# Nanobody replacements at the interface with a PepSY domain-containing protein

The target was a PepSY domain-containing protein from Alphaproteobacteria.

Target sequence: MSKPILIAAAFAMTTMASAPAFADEPGRGWISSARVTTMLAKRGYKVTKIEADDGHWEGEAARRGAQYEFHVDPHNGKVTKLERDRD

Starting nanobody sequence, numbered sequentially along the chain: QVQLQESGGGLVQAGGSLRLSCTTSGFTSSIIVVSWFRQAPGEEREFVGAILIDIGSTYYADSVKGRFTISRDNAKNTFYLQMNSLKTEDTAVYYCAAGESFSPDGAREDRFDYWGQGTQVTVSS

Backbone model:
Amino acid sequence: MSKPILIAAAFAMTTMASAPAFADEPGRGWISSARVTTMLAKRGYKVTKIEADDGHWEGEAARRGAQYEFHVDPHNGKVTKLERDRD
Amino acid sequence: QVQLQESGGGLVQAGGSLRLSCTTSGFTSSIIVVSWFRQAPGEEREFVGAILIDIGSTYYADSVKGRFTISRDNAKNTFYLQMNSLKTEDTAVYYCAAGESFSPDGAREDRFDYWGQGTQVTVSS
Repeated sequence: MSKPILIAAAFAMTTMASAPAFADEPGRGWISSARVTTMLAKRGYKVTKIEADDGHWEGEAARRGAQYEFHVDPHNGKVTKLERDRD
Repeated sequence: QVQLQESGGGLVQAGGSLRLSCTTSGFTSSIIVVSWFRQAPGEEREFVGAILIDIGSTYYADSVKGRFTISRDNAKNTFYLQMNSLKTEDTAVYYCAAGESFSPDGAREDRFDYWGQGTQVTVSS
């Protein structure tokens, strides 16, 4: 049993934890993305994508067959953008 | 038909309080925000505040923050604007409006597709 091999495989997955070149990392003291997702789900918005970008949580959510782009202030949890994708 | 009707305007002395109502009908599931605007004579229409319908978060212009409160009565399809500590500069026609999107720049009136006819508020000194 070779722990270095398992560590190398986990290391490859860990090095993939480097943020995508286009997404920021969450800042210190931010409300977690999981908490934002739960908050929006309670209000009928199913989050389909969420990432840290430009100092806020941003993503996409579905509600009643429509798609929305959202921003959430990560310090107080307020929704600061909710724009419907219109046909 | 989406319809909004403001009521509750009138004459009130400075320092007083007034509650406006916005009675709504025909809202579709695509409407996600209700907002209050006001327009004084000779001025452009200005944002007062907004509420995200399902989410419930409220937003206010700096000029009214701490004095005005927006709320909703789900059973009546009515939105309220509670105005406390009124000043003469609050004199205006007040409008409620509904929209299908909200953003930080969404304080602009061009983001709202549905409007009421307005109700006059006059604050005397």

All structures and binding outcomes described here were computed, and none rests on an experimental measurement.

## The binder loops along the target's strands

Round 1 made the replacement Ser103Asp in the binder's CDR3, where serine had only grazed target Thr80, Lys81 and Glu83. Predicted affinity was lower, so the starting design remained the running best. The aspartate lay close to target Glu83, and repulsion between their negative charges was the likely cost.

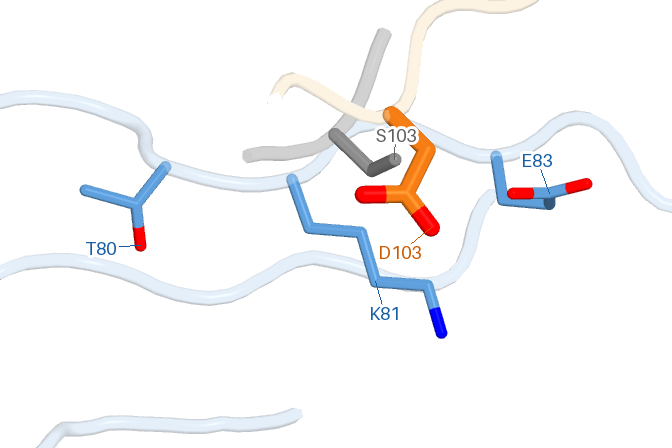
Ser103Asp, with the old side chain in gray, the new one in orange and target Thr80, Lys81 and Glu83 in blue. Dashes in these pictures mark polar contacts in a single prediction; the text goes by what most predictions agree on, which may be fewer bonds.

Round 2 tested Ile32Val/Ile55Val/Pro104Val. Binder Ile32 in CDR1 had rested on target Tyr68 and Leu82, Ile55 in CDR2 on target Arg43, Tyr45 and Val79, and Pro104 on target Thr80 and Lys81. The variant was a poorer predicted binder and was dropped. Val32 and Val55 kept the same partners, while Val104 formed a hydrogen bond between its backbone and that of target Thr80. Binder Ser57 and Tyr59 also gained contacts, so the interface offered no clear explanation for the decline.

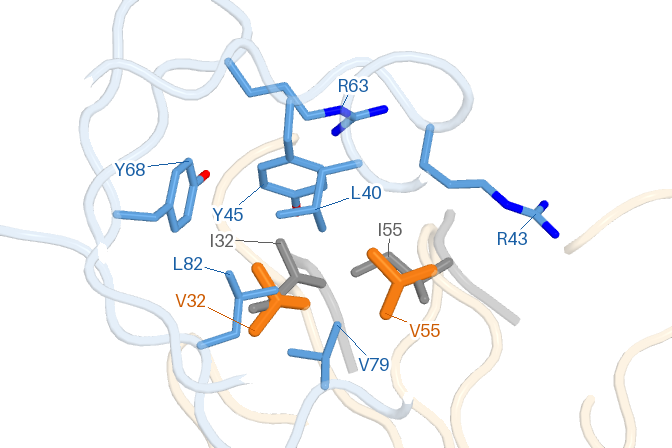
Ile55Val and Ile32Val beside target Arg43, Tyr45, Tyr68, Val79 and Leu82.

In round 3, Ser101Tyr replaced a serine that lay against target Glu83 and hydrogen-bonded to the backbone of target Arg84. By the model, this design was far less likely to bind, and it was discarded. It could not be placed reliably on the target, possibly because a broad, rigid ring did not fit so close to the strand.

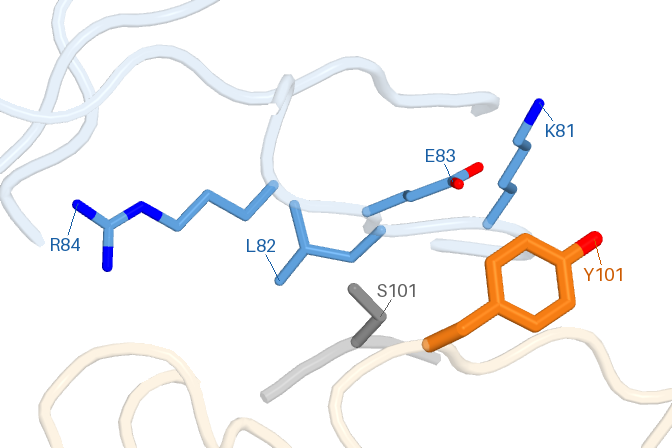
Ser101Tyr with target Lys81, Leu82, Glu83 and Arg84.

Round 4 introduced Tyr59Trp in CDR2, where tyrosine leaned on target Lys78 and hydrogen-bonded to the backbone of target Val79. Predicted affinity was lower, and tyrosine was retained. Tryptophan contacted target Lys78 and Thr80 but lost the hydrogen bond, although binder Ser57 gained one to the same Val79 backbone. The tyrosine hydroxyl probably suited this site better than extra ring surface did.

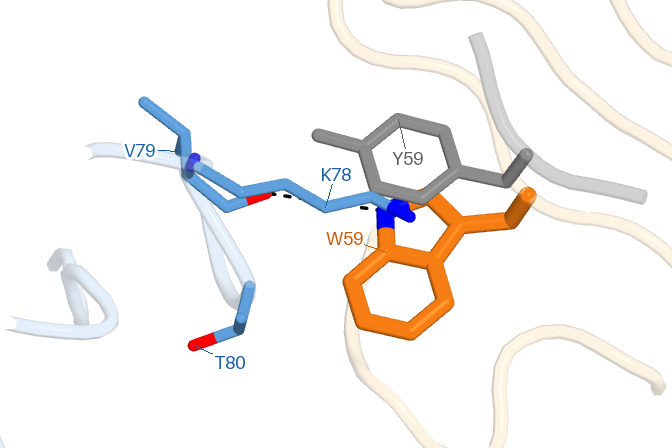
Tyr59Trp next to target Lys78, Val79 and Thr80.

## CDR1, CDR2 and the nonpolar patch

Round 5 combined Ser29Phe/Ile55Gly. Binder Ser29 had touched target Arg64 and hydrogen-bonded through its own backbone to target Arg63, while Ile55 covered target Arg43, Tyr45 and Val79. The result was a much poorer predicted binder and was not kept. No dependable bound arrangement emerged. Added bulk at position 29 or lost packing at position 55 could have been responsible, and this round did not separate them.

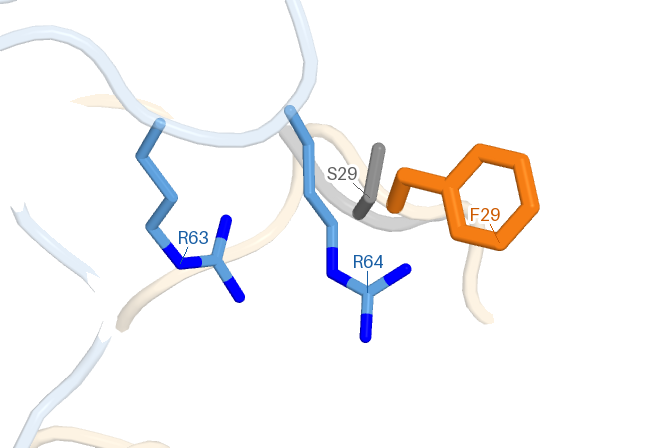
Ser29Phe near target Arg63 and Arg64.

Round 6 made Ile32Tyr alone, at the binder's contact with target Tyr68 and Leu82. Predicted affinity was far lower, leaving the running best unchanged. The model found no convincing complex, which suggested that the space beside these residues suited a compact aliphatic group and could not take a large ring with a polar tip.

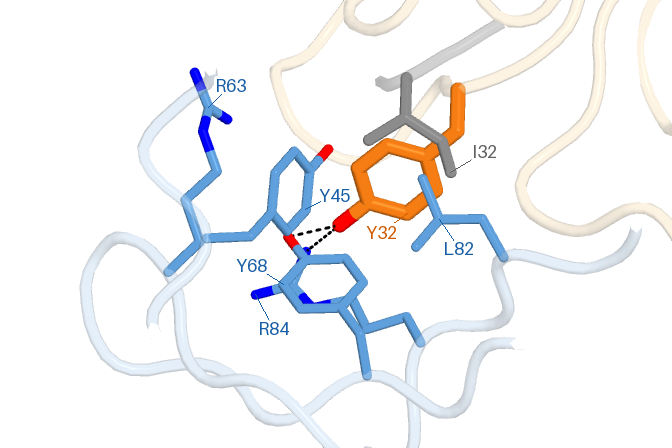
Ile32Tyr among target Tyr45, Arg63, Tyr68, Leu82 and Arg84.

In round 7, Leu52Val shortened a CDR2 side chain that sat against target Val79. The model rated the variant far less likely to bind, and leucine stayed. Val52 no longer reached Val79 and only brushed target Leu82. Valine is shorter and branches nearer the backbone, so leucine's reach was probably needed to close this hydrophobic contact.

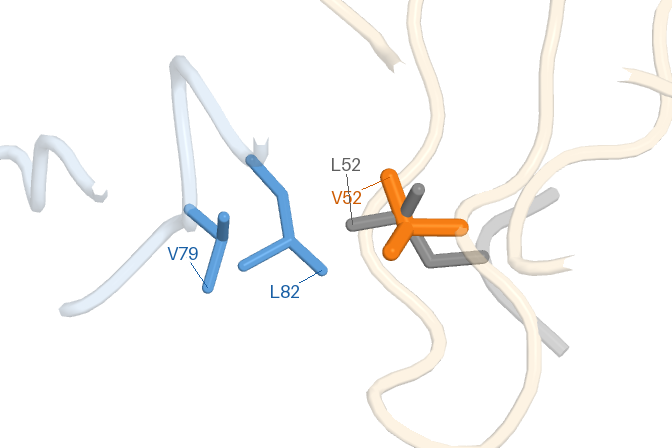
Leu52Val with target Val79 and Leu82.

## The charged residues around the patch

Round 8 tested Glu100Arg/Phe102Met in CDR3. Binder Glu100 had formed salt bridges with target Arg84 and Arg86, and the backbone of Phe102 had paired with that of target Leu82. Predicted affinity was much lower, and the pair was dropped. Met102 preserved the backbone bond and touched target Thr80, but Arg100 scarcely met Arg84. Binder Tyr59 also lost its packing against target Lys78, and Ser101 its bond to the target Arg84 backbone. The charge reversal, the missing ring or both may have loosened the interface.

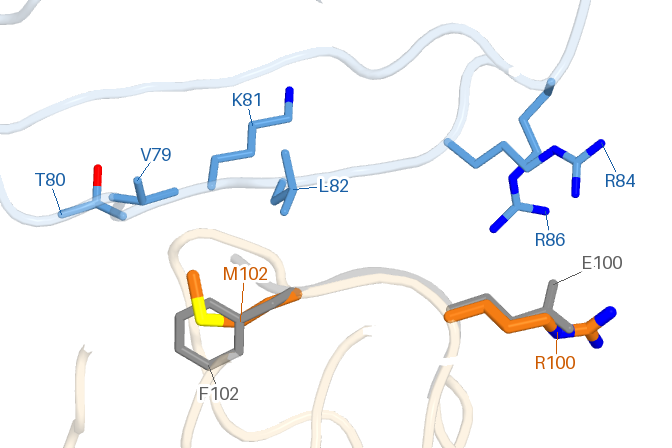
Glu100Arg/Phe102Met beside target Thr80, Leu82, Arg84 and Arg86.

Round 9 introduced Ser29Glu/Ile32Leu/Arg111Asp. Binder Ser29 had contacted target Arg63 and Arg64, Ile32 had met target Tyr68 and Leu82, and Arg111 had formed a salt bridge with target Glu83. This was a far poorer predicted binder, so the starting design still stood. Glu29 gained a salt bridge to Arg64 and Leu32 kept the isoleucine's partners, but Asp111 made no lasting contact, and binder Glu100 lost its bridge to target Arg84. Depriving Glu83 of a positive partner plausibly contributed, although no replacement was isolated.

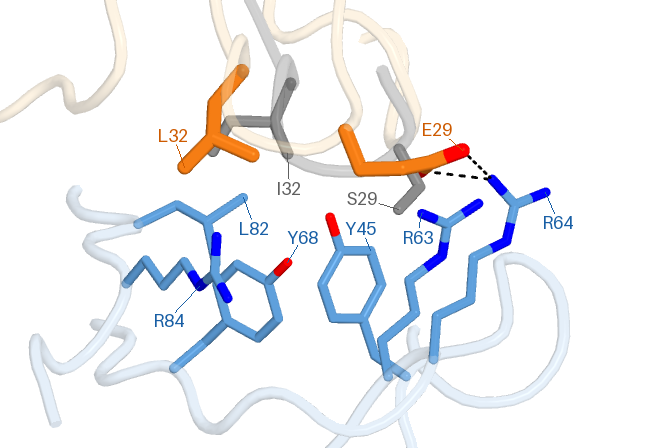
Ser29Glu and Ile32Leu with target Arg63, Arg64, Tyr68 and Leu82.

Round 10 made Ser57Asp in CDR2, at a serine with no persistent contact with the target. Predicted affinity was higher, and this design became the running best. Asp57 settled against target Lys78 and hydrogen-bonded to the backbone of target Val79. The gain probably came from engaging this target loop, where the neighboring lysine would also favor a negative charge.

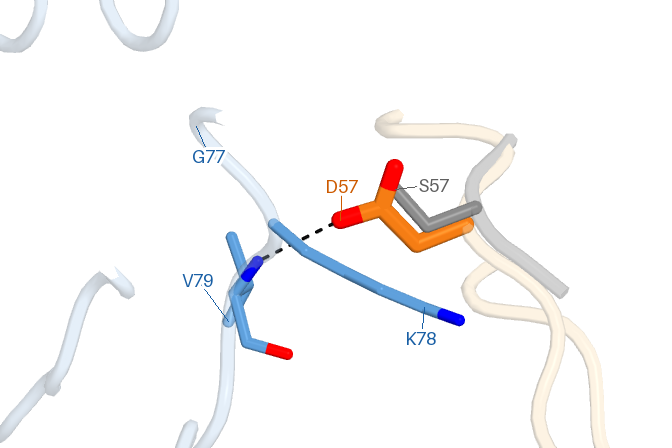
Ser57Asp beside target Gly77, Lys78 and Val79.

## From the target helix to the Thr80–Arg84 strand

Round 11 added Ile55Val/Ser103Asn to the Asp57 design. Binder Ile55 had lain against target Arg43, in a helix, and against Tyr45 and Val79; binder Ser103 now rested on target Lys81. The variant was less likely to bind, by the model, and was set aside. Val55 retained Tyr45 and Val79 but met Arg43 through a backbone hydrogen bond, while Asn103 only skimmed the strand. Both designs containing Val55 had thus lost ground, though neither tested it alone.

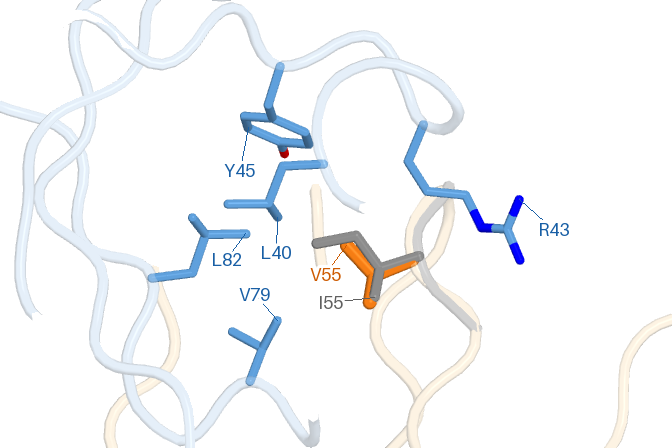
Ile55Val among target Leu40, Arg43, Tyr45, Val79 and Leu82.

Round 12 tested Ile32Val by itself, trimming the side chain that touched target Tyr68 and Leu82. Predicted affinity was essentially unchanged, and the running best kept isoleucine. Valine held the same partners while its surroundings shifted. The backbone bond of binder Ser29 moved from target Arg63 to Tyr68, and binder Ser29 and Ser30 hydrogen-bonded to target Arg84. Meanwhile, binder Ile55 lost its packing against target Arg43, and Glu100 its bridge to target Arg84. These gains and losses apparently balanced.

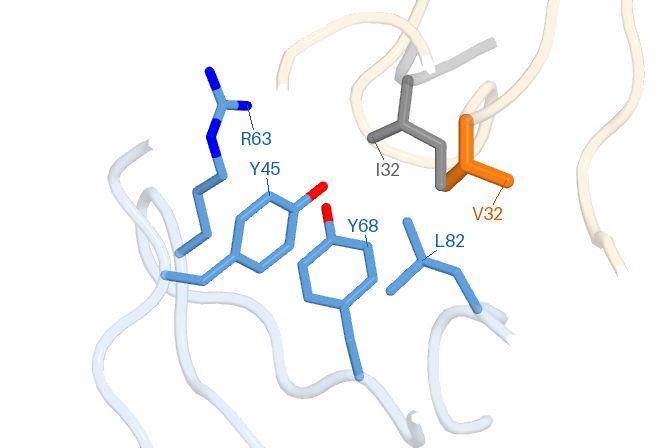
Ile32Val with target Tyr45, Arg63, Tyr68 and Leu82.

Round 13 combined Ile32Val/Glu100Arg/Pro104Val. In the running best, Ile32 met target Tyr68 and Leu82, Glu100 bridged to target Arg84, and Pro104 lay on target Thr80. The combination was a better predicted binder, and all three replacements were carried forward. Val32 kept its partners, binder Ser29 again bonded to target Tyr68 and Arg84, and Arg100 made only glancing contacts. Binder Ser101 lost its bond to the Arg84 backbone. Val104 both rested on Thr80 and bonded to its backbone, plausibly using the amide hydrogen that proline lacks. However, that bond had also appeared in round 2 and Arg100 in round 8, so the benefit could be assigned only to the combination on the Asp57 background.

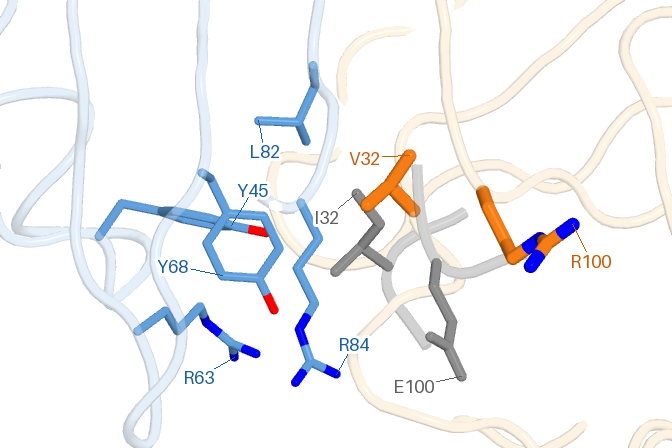
Ile32Val and Glu100Arg near target Tyr68, Leu82 and Arg84.

In round 14, Leu52Trp/Phe102Tyr enlarged two binder side chains. Leu52 had contacted target Val79, while Phe102 lay against target Thr80 and paired with the backbone of target Leu82. Predicted affinity was far lower, and neither replacement was kept. No trustworthy complex was obtained. Crowding by the indole or burial of the new hydroxyl could have disrupted this largely nonpolar region.

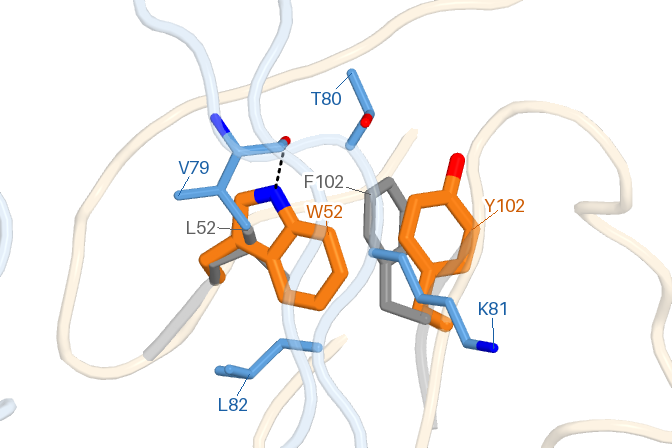
Leu52Trp/Phe102Tyr along target Val79, Thr80, Lys81 and Leu82.

Round 15 tested Ile55Gly/Ser101Gly. Binder Ile55 had covered target Tyr45 and Val79, with its backbone bonded to target Arg43, and Ser101 had touched target Glu83. By the model, the variant was about as likely to bind as the running best, which stayed in place. Both glycines made only faint contact, but binder Asp57 gained a salt bridge to Arg43, and Ser29 returned to target Arg63 and Arg64. The new bridge may have offset the lost packing, an option that Gly55 lacked in round 5.

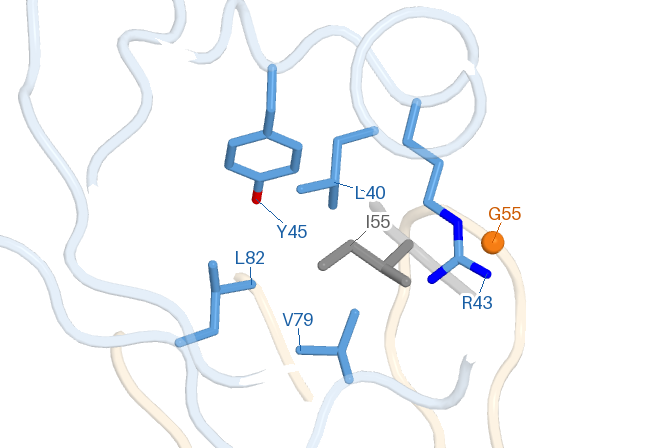
Ile55Gly beside target Leu40, Arg43, Tyr45, Val79 and Leu82.

## The middle of CDR3

Round 16 introduced Ser101Arg/Ser103Asp. Binder Ser101 had rested on target Glu83, and Ser103 had lightly brushed target Thr80 and Lys81. Predicted affinity was higher, and the pair joined the running best. Arg101 lay along Glu83 and formed a salt bridge with it, whereas Asp103 remained peripheral. The bridge was the likeliest source of the gain, although Arg101 was never tested alone. Its flexible chain may have fitted where tyrosine had not, and its charge may have eased the repulsion inferred for Asp103 in round 1.

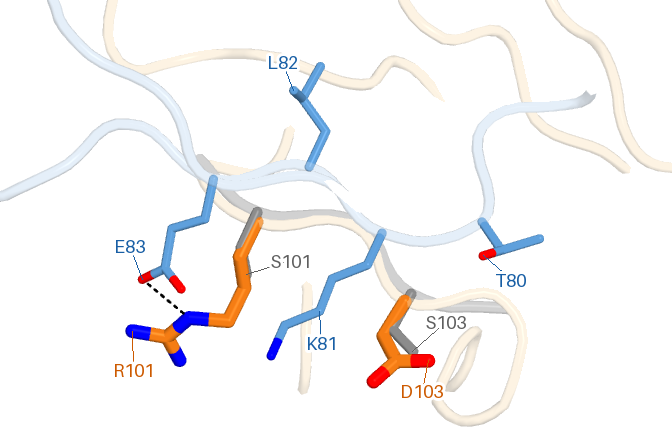
Ser101Arg/Ser103Asp with target Thr80, Lys81, Leu82 and Glu83.

Round 17 made Asp105Asn, neutralizing a binder residue that had no stable partner on the target. The variant was a comparable predicted binder and was not adopted. Asparagine likewise formed no lasting contact, suggesting that the charge at this position mattered little.

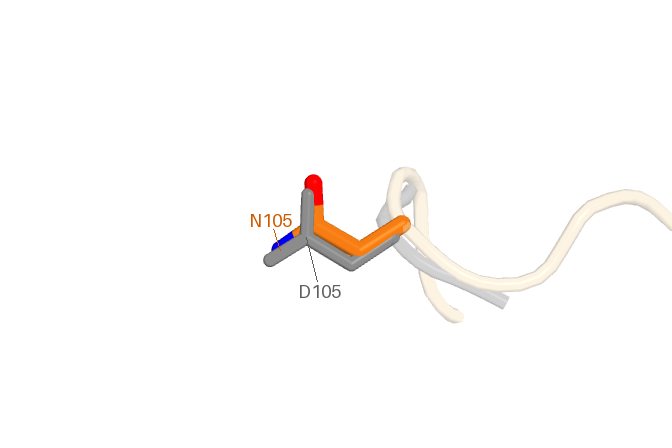
Asp105Asn, with no target residue near enough to be drawn.

## The assembled interface

The best design overall came from round 16 and carried Ile32Val/Ser57Asp/Glu100Arg/Ser101Arg/Ser103Asp/Pro104Val. It was a far better predicted binder than the starting nanobody, and its interface was modelled with confidence.

Final nanobody sequence: QVQLQESGGGLVQAGGSLRLSCTTSGFTSSIVVVSWFRQAPGEEREFVGAILIDIGDTYYADSVKGRFTISRDNAKNTFYLQMNSLKTEDTAVYYCAAGRRFDVDGAREDRFDYWGQGTQVTVSS

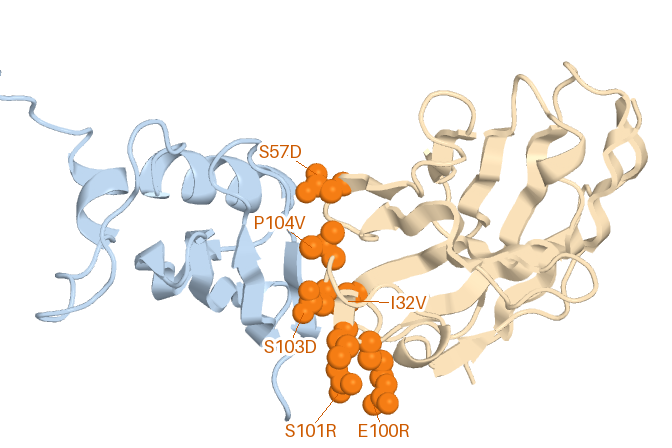
The whole final complex, with the target in pale blue, the binder in pale orange and the side chains that differ from the start as orange spheres.

The predictions favored a binder that followed the target from Lys78 to Leu82 with hydrogen bonds. Binder Asp57 and Tyr59 supplied polar groups to the backbone of target Val79, the Thr58 backbone engaged target Lys78, and the backbones of Phe102 and Val104 paired with target Leu82 and Thr80, respectively.

Beside these bonds, they favored aliphatic side chains of matched size: leucine at binder position 52 to reach target Val79, and valine or isoleucine at 32 against target Tyr68 and Leu82. Binder Ile55 covered target Tyr45 and Val79, though it was dispensable in one combination. Around this patch, the preferred design had a small polar Ser29 and complementary charges, with binder Asp54 opposite target Arg63 and binder Arg101 opposite target Glu83.

The predictions disfavored tyrosine at binder position 32 or 101, valine at 52, tryptophan at 59, and aspartate at 103 when introduced alone. Phe29, Trp52, Val55, Asp111 and replacements of Phe102 appeared only in combinations with lower predicted affinity, so the case for avoiding each was less certain.